# Fitting a helical minibinder to a phosphotransferase

The surface this binder covers lies in the C-terminal part of a phosphotransferase from Hyphomicrobiales. Neighbouring helices offer a patch of small and nonpolar side chains, bordered by glutamates and by a loop that runs to the end of the chain.

Target sequence: MPRESGHFHDGQLSAAAALLRRFHDATASLVQDVDSGTEVICHNDWGPPNAVFIDGLPTGIIDFDTIVPGLRLWDLGYSAFAWLDLGNPDYTGDEQIRRLFVFAKGYGSKQCSAAAIATYAIARQTALAVSGKTRGNADIAAWAESAAIWTVLNVTERLAPTGYGLIARV

Starting binder sequence: MTLEEAEEKFDKKAKEIIEKGAKKMSPENRKKFKKEVKELGGLLDKMMDRYSKLLPKDIVAAIKDMLGDKVLELMEELAEKYSQ

Computed backbone of the complex, before any changes:
């Protein structure tokens, strides 16, 4: 299946989020932690290349090379970034906000709102940009930084606007 | 980098941009420039306050550095705009 600018329809987004939810719930007992922010095993690389597709729907998760204990939102942030292609300027902010709500609803946790997921997507994009700079990969660093700024201006600031004119200037 | 370091970097560079830009402006343009720069700084502060409530400190510091650099670019553009 050729990938077009990260476009996945609502059924695919909802199913991808639901799969991640089941993986997190199944692993929560493995990392019981009363004193830290560790809730589940994060896949840490949940995106379309790591999905098994049957009849066009993601039905399975593969490639557990990067798993790490962490927060549901840490994993959701990366997964939203990857499945929605947050930062792609071919989408409008309104469309990506709509798709983010589909993804959040598919995951189905009241503690993991669309706004919280988007905030963590920015965190994951920023971490990727820092890693790219540290490893001397300027292309990855620039791409991830651009995606993070786009997500700030077009998603999180549209959900909870803080000022006038900043969006228009960027 | 720590959040304190990101904040010091931003404050130092913003001050430099404001001081250098204001020298070349009419009193009217200087007033507009300083108002818009204050608004940009305020927006950054509000965004960072929101992120600091949800995210770990080291990530907040990285976001501040990234967004701070973007805001500084906008401040330089404003300085060019109001310098004629």
């Amino acid at each position: 299946m050729p990938r077009e600018s990260g476009h996945f329809h609502d059924g695919q987004l909802s199913a991808a989020a639901a799969l991640l939810r089941r993986f997190h719930d199944a692993t929560a007992s493995l990392v019981q932690d009363v004193d830290s922010g560790t809730e589940v095993i994060c896949h840490n690389d949940w995106g379309p290349p790591n999905a098994v597709f049957i009849d066009g729907l993601p039905t399975g998760i593969i490639d557990f090379d990067t798993i790490v204990p962490g927060l549901r939102l840490w994993d959701l942030g990366y997964s939203a970034f990857a499945w929605l292609d947050l930062g792609n300027p071919d989408y409008t902010g309104d469309e990506q906000i709509r798709r983010l709500f589909v993804f959040a609803k598919g995951y189905g946790s009241k503690q993991c709102s669309a706004a919280a997921i988007a905030t963590y997507a920015i965190a994951r994009q920023t971490a990727l940009a820092v890693s790219g700079k540290t490893r001397g990969n300027a292309d990855i660093a620039a791409w991830a930084e651009s995606a993070a700024i786009w997500t700030v201006l077009n998603v999180t600031e549209r959900l909870a606007p803080t000022g006038y004119g900043l969006i228009a200037r960027v | 980098m720590t959040l304190e370091e990101a904040e010091e970097k931003f404050d130092k560079k913003a001050k430099e941009i404001i001081e250098k830009g204001a020298k070349k402006m009419s009193p009217e343009n200087r007033k507009k420039f300083k108002k818009e720069v204050k608004e940009l700084g305020g927006l950054l502060d509000k965004m960072m306050d929101r992120y600091s409530k949800l995210l770990p400190k080291d990530i907040v510091a990285a976001i501040k550095d990234m967004l701070g650099d973007k805001v500084l670019e906008l401040m330089e553009e404003l300085a060019e705009k109001y310098s004629q």

The 84-residue binder meets this surface with its second and third helices and the loop between them. Every structure and binding effect here is computed, not measured. Each step makes one or more replacements in the template, meaning the best design so far, and is judged against it.

## The helix-to-helix contact

Step 1 is P56K + I63V + L67M. In silico, the variant's affinity declines relative to the template. Binder position 56, in the connecting loop, has no lasting target contact as proline or lysine. On helix 3, Val63 still rests on target Thr126 and Met67 on target Val152, as their predecessors do, and binder Met66 also reaches Thr126. These contacts do not explain the decline.

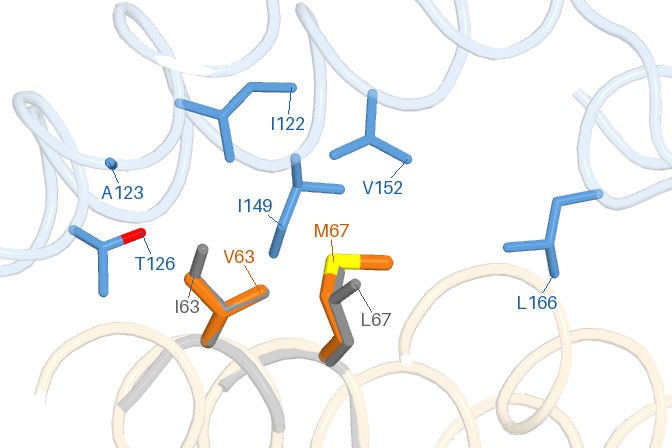
I63V + L67M near target Thr126 and Val152, with old side chains in gray, new ones in orange and target residues in blue. The close-ups each come from a single predicted structure, whose polar contacts are dashed; only those that persist from model to model count as bonds in the text.

Following K46I + M47R + Y51A in step 2, the binder is expected to bind far less tightly. All three sit on helix 2. In the template, Lys46 grazes target Thr162, Met47 lies against target Glu157, and Tyr51 covers target Thr119 while hydrogen bonding to Thr156. Alanine can do neither of the tyrosine's jobs, but the variant has no reliable placement on the target, and no one replacement can be blamed.

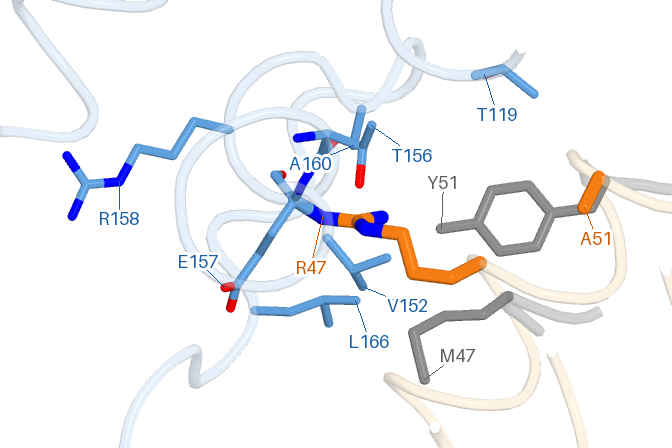
M47R + Y51A with target Thr119, Thr156 and Glu157.

Step 3 gives a binder carrying Y51F alone, which is predicted to underperform the template by a wide margin. Phenylalanine keeps the ring but lacks the hydroxyl that bonds to target Thr156, and no dependable complex emerges. The lost bond is the obvious suspect, though that inference applies only to this template's surroundings.

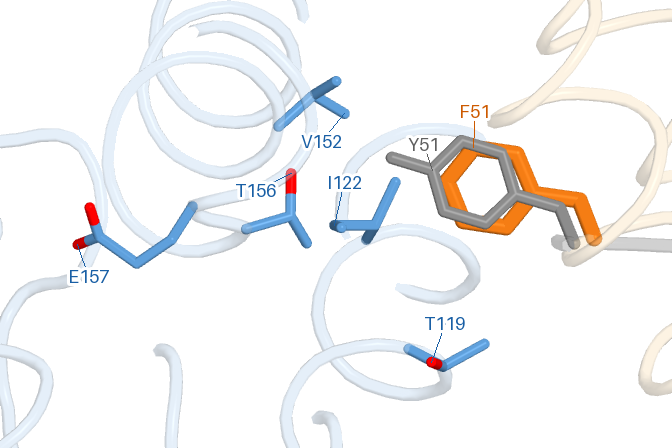
Y51F with target Thr119, Ile122, Val152 and Thr156.

For step 4, E36Q + M47R + I59F, the computed effect on binding is strongly unfavorable. Glutamine removes the charge behind binder Glu36's salt bridge to target Arg169, and phenylalanine adds bulk where binder Ile59 meets target Ala123. Arg47 could in principle pair with target Glu157, but the binder's position is too uncertain to show that.

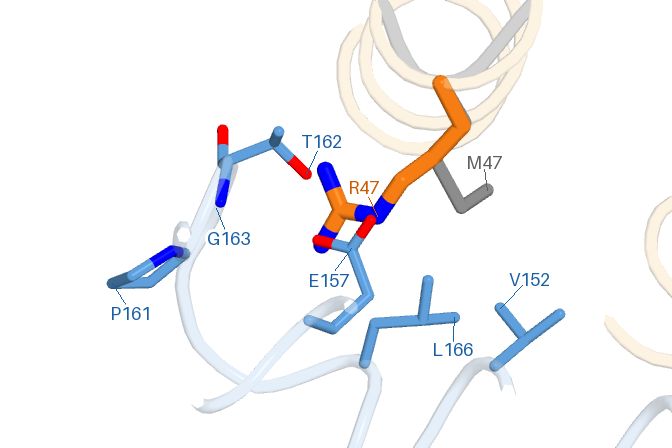
M47R near target Val152, Glu157 and Thr162, with the variant laid onto the earlier design's pose.

Step 5 tries M47T + Y51L + L74M, and modelled affinity falls far below the template's. Threonine shortens the binder side chain that reaches target Glu157, and leucine cannot hydrogen bond to target Thr156. Binder Leu74, on helix 3, only brushes target Leu166 and Val170 beforehand. With no trustworthy arrangement for the variant, these effects cannot be separated.

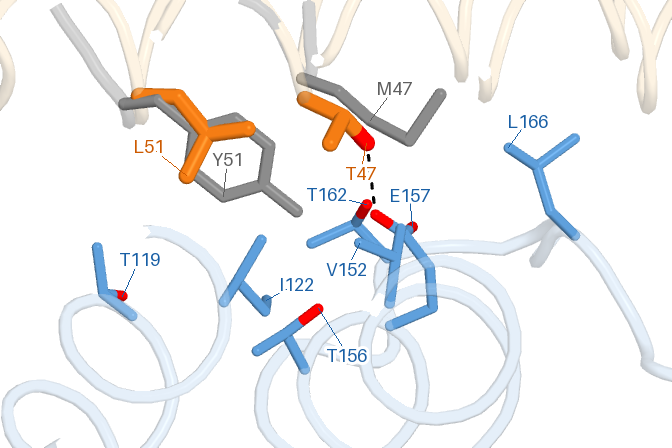
M47T + Y51L with target Thr119, Thr156 and Glu157.

With E36Q + I59Y + M66H in step 6, much weaker binding is predicted. Again the charge facing target Arg169 goes and a ring arrives beside Ala123. Binder Met66 lies across target Glu145, Ala148 and Ile149, a mostly nonpolar spot that may suit a flexible chain better than histidine. The variant finds no convincing fit, so this remains conjecture.

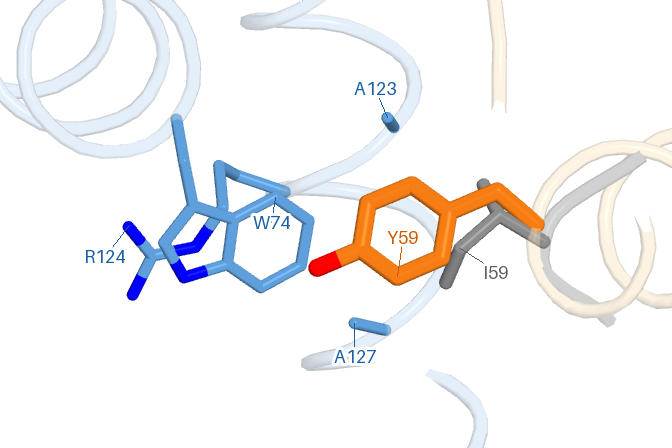
I59Y near target Trp74, Ala123 and Ala127, with the variant laid onto the earlier design's pose.

## Along the target's C-terminal loop

The step 7 binder, carrying L43S + I63N + L78W, is modelled as binding far worse than the template. Binder Leu43 sits against target Gly163 and Leu166, Ile63 against target Thr126, and Leu78 just reaches target Arg169. Making the first two polar plausibly strips away useful nonpolar surface, though the new contacts cannot be read with confidence.

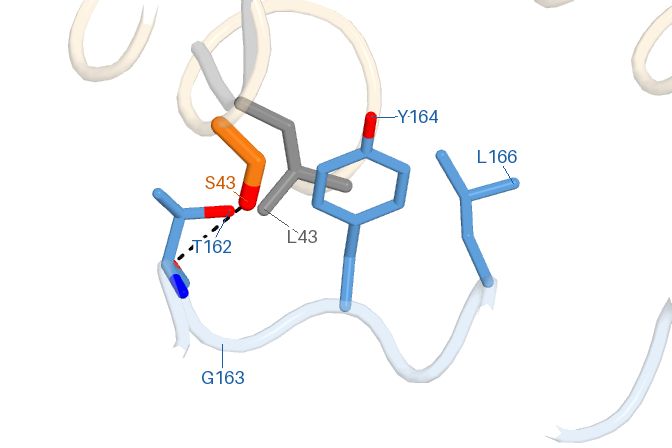
L43S with target Thr162, Gly163, Tyr164 and Leu166.

Step 8 is L43F, and its predicted effect on binding is favorable. The ring keeps target Leu166 and trades Gly163 for Leu153, Thr162 and Tyr164, spanning a target helix and the loop. Nearby, binder Glu39 settles against target Tyr164, Leu40 against Leu166, and Met47 against Thr162. Binder Met47 and Arg50 both let go of target Glu157, at the cost of a salt bridge.

This replacement acts alone, so it earns the credit, probably because the larger nonpolar side chain fills the space better. The variant becomes the template.

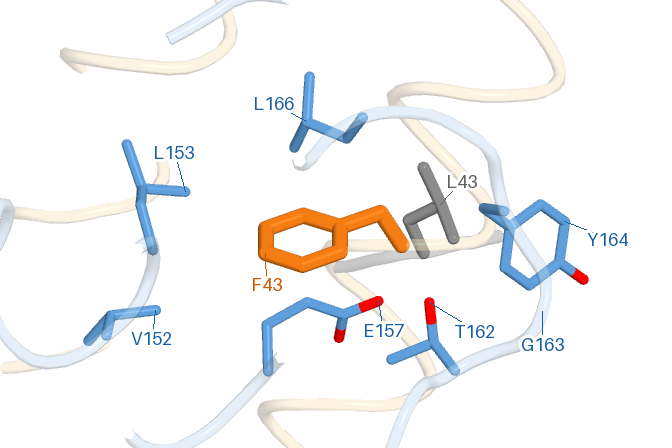
L43F with target Leu153, Thr162, Tyr164 and Leu166.

In step 9, E19K + G42N + K64Y, computed affinity improves over the template. Binder positions 19, on helix 1, and 64, on helix 3, make no sustained target contact before or after. Gly42 on helix 2 hardly reaches target Tyr164, whereas Asn42 lies against it, and binder Phe43 gives up that contact. Asn42 is the visible candidate for the gain, but it is not tested alone. All three replacements carry forward.

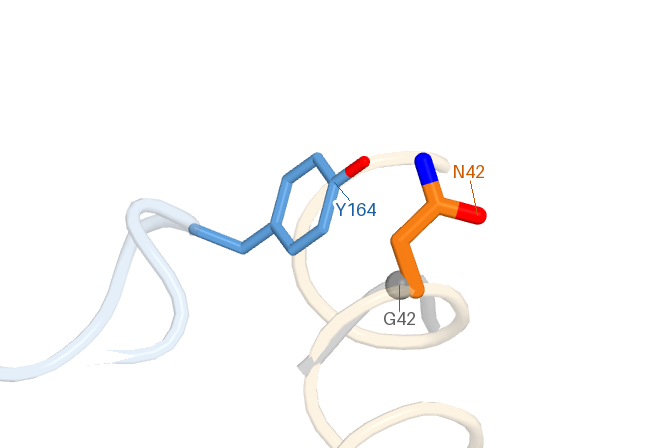
G42N beside target Tyr164.

Following E39Q + M66Y + L74M in step 10, the binder is expected to hold the target far less tightly. In the template, Glu39 skims target Tyr164, Leu74 has no regular partner, and Met66 still covers target Glu145, Ala148 and Ile149. The variant cannot be placed reliably. Like histidine earlier, tyrosine may fit the methionine's site poorly, although each comes with other changes.

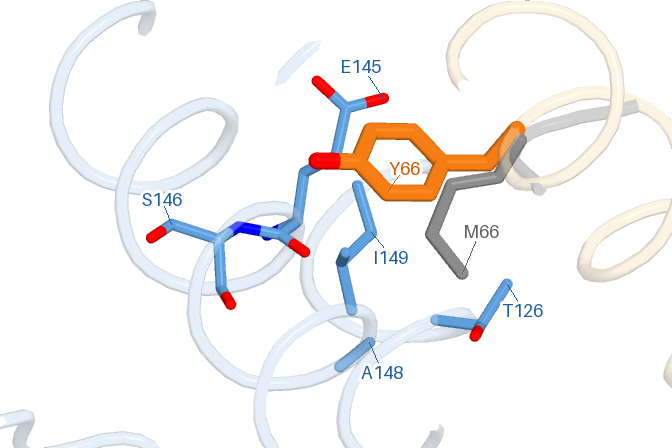
M66Y near target Glu145, Ala148 and Ile149, with the variant laid onto the earlier design's pose.

## The centre and rim of the interface

Step 11 produces a binder with Y51L + L55S + L74K, which is predicted to outperform the template. Binder Tyr51 by now touches target Thr119, Ile122 and Val152 and bonds to Thr156; leucine keeps only Thr119. In the binder's loop, Leu55 covers target Thr119, Tyr120 and Ala123, while serine scarcely meets Thr119.

The gains lie elsewhere. Binder Lys74 rests on target Ile167 and hydrogen bonds to the backbone of Arg169, a natural use of lysine's long stem and amino tip. Binder Glu39 now lies on target Leu166 and bonds to its backbone, and Met47 reaches target Val152.

All three replacements join the template, with credit undivided. Leu51 also appears in the poorly scoring step 5, so its value seems to depend on its neighbours, and the bond to Thr156 is evidently dispensable in this setting.

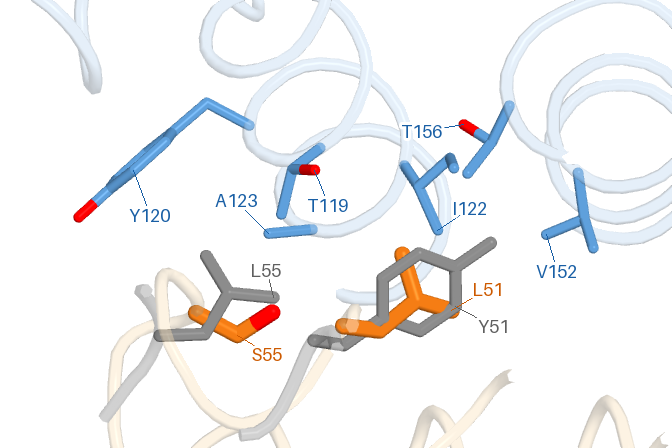
Y51L + L55S with target Thr119, Tyr120, Ala123 and Thr156.

The modelled effect of step 12, L40M + N42R + P56G, is strongly unfavorable for binding. Binder Leu40 covers target Leu166 and Ile167, but methionine only grazes Leu166. Arg42 loses target Tyr164, and Gly56 loses the contacts that proline now makes with target Trp74 and Tyr120. Binder Glu39 also parts from Leu166, and Phe43 from Leu153. Every replaced site loses contact, which plausibly adds up to the drop.

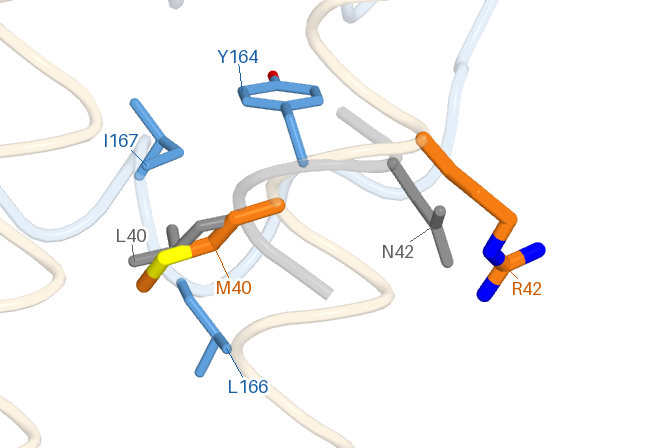
L40M + N42R with target Tyr164, Leu166 and Ile167.

Step 13 is N42I + I63M + V71A, and in silico its affinity declines from the template's. Binder Met63 keeps isoleucine's contacts with target Ala123 and Thr126 and adds Ile122. However, Ile42 leaves target Tyr164, Ala71 loses valine's faint touch on target Ile167, and binder Glu36 and Glu39 detach from Leu166. A looser grip on the target's loop may outweigh the extra helix contact.

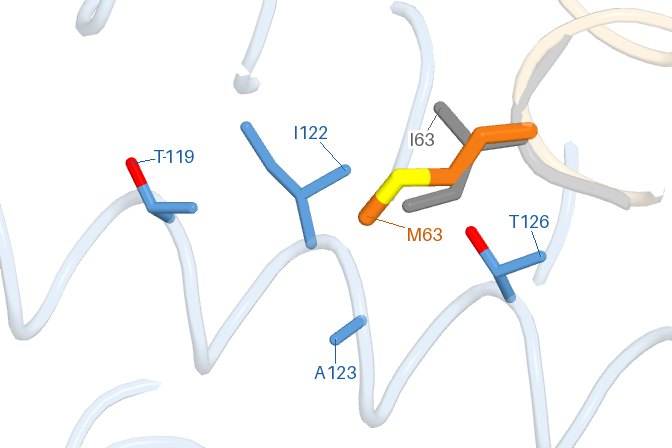
I63M with target Ile122, Ala123 and Thr126.

## Where helix 2 meets the start of the target's loop

After K46Y in step 14, binding is predicted to be much weaker. Binder Lys46 lies along target Thr162 and hydrogen bonds to its backbone. Tyrosine instead leans on target Ala160, Pro161 and Tyr164, and the whole binder shifts. Binder Glu39 and Leu40 pick up target Gly165 and Phe43 reaches Val152, but Glu36 and Glu39 lose Leu166. Lysine's bond probably helps hold helix 2 in register, and the new packing does not make up for it.

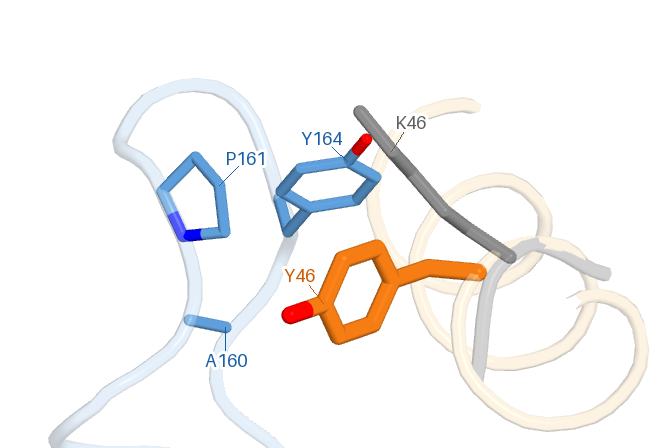
K46Y with target Ala160, Pro161 and Tyr164, the old binder laid onto the new pose.

The binder carrying N42S + K46E + A62V, in step 15, is computed to fall far short of the template in binding. Ser42 keeps target Tyr164, Val62 on helix 3 firms up alanine's slight contact with target Thr126 and Val130, and binder Leu54 gains packing on Tyr120. Glu46 still touches target Thr162 but loses the hydrogen bond, as expected if the partner is a backbone carbonyl needing a donor. Binder Met47 loses Thr162, and Glu39 loses Leu166. This agrees with step 14, though it does not isolate position 46.

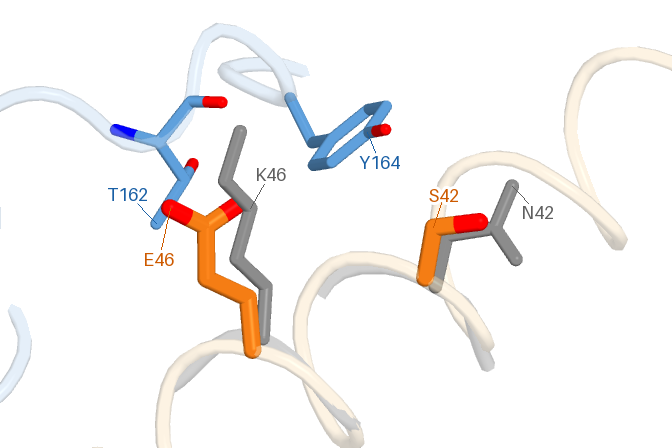
K46E + N42S with target Thr162 and Tyr164.

Step 16, R50W, has a strongly unfavorable predicted effect on binding. Binder Arg50 rests on target Ala160 and hydrogen bonds to its backbone. Tryptophan touches target Ala115, Thr156, Ala160 and Pro161 and bonds to Thr119, but gives up the backbone bond. Further along the helix, binder Glu36 loses target Leu166, and Glu39 loses both Tyr164 and its bond to Leu166. The bulky ring seems to buy local contact at the expense of the fit along the loop.

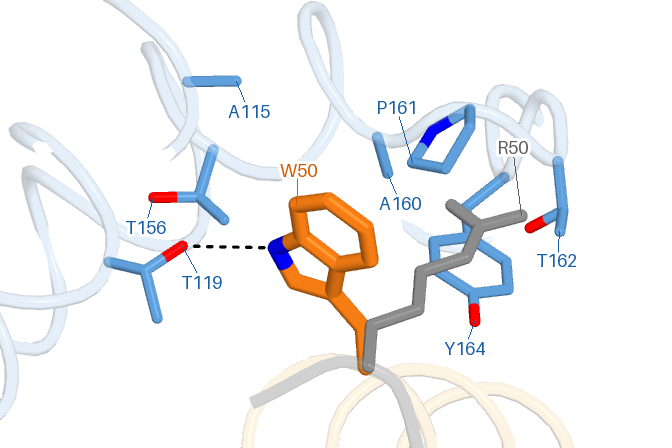
R50W with target Ala115, Thr119, Thr156, Ala160 and Pro161.

## What this target wants

The best design overall comes from step 11 and carries E19K + G42N + L43F + Y51L + L55S + K64Y + L74K. It is predicted to bind far better than the starting binder, with a confidently modelled interface.

Final binder sequence: MTLEEAEEKFDKKAKEIIKKGAKKMSPENRKKFKKEVKELGNFLDKMMDRLSKLSPKDIVAAIYDMLGDKVLEKMEELAEKYSQ

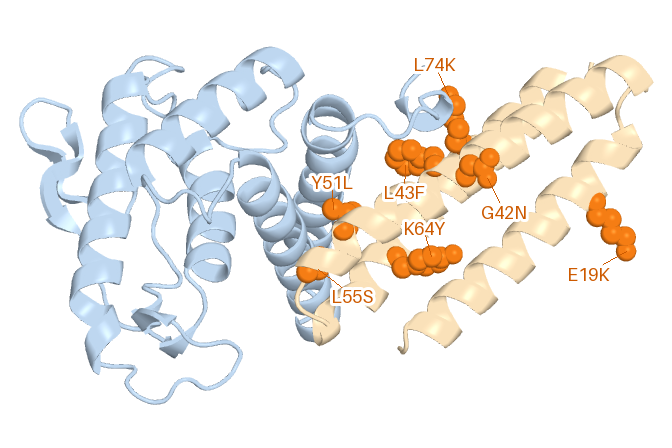
The final complex, with the target in pale blue, the binder in pale orange and side chains that differ from the start as orange spheres.

The predictions favor a close fit along the target's C-terminal loop. Binder Phe43 supplies an aromatic ring against target Leu153, Thr162, Tyr164 and Ile167, flanked by Leu40 on Leu166 and Ile167 and by Asn42 on Tyr164. The loop's backbone suits long polar side chains: binder Arg50 bonds to target Ala160, Lys46 to Thr162, Glu39 to Leu166 and Lys74 to Arg169. Single replacements support Phe43, Lys46 and Arg50 most directly.

Over the target's helices, the favored design uses aliphatic side chains and methionine: binder Met47, Leu51, Leu54, Ile59, Ile63, Met66 and Leu67, with Pro56 against target Trp74 and Tyr120. Position 51 depends on context, so it should be judged together with its neighbours.

The predictions disfavor the aromatic replacements tried at binder positions 46 and 50. Less certainly, since other changes accompany them, they disfavor rings at 59 and 66 and small polar residues at 43 and 63. Above all, they warn against added packing that costs the hold on the loop: every variant of the final design loses the bond between binder Glu39 and target Leu166, and every one is predicted to bind less well.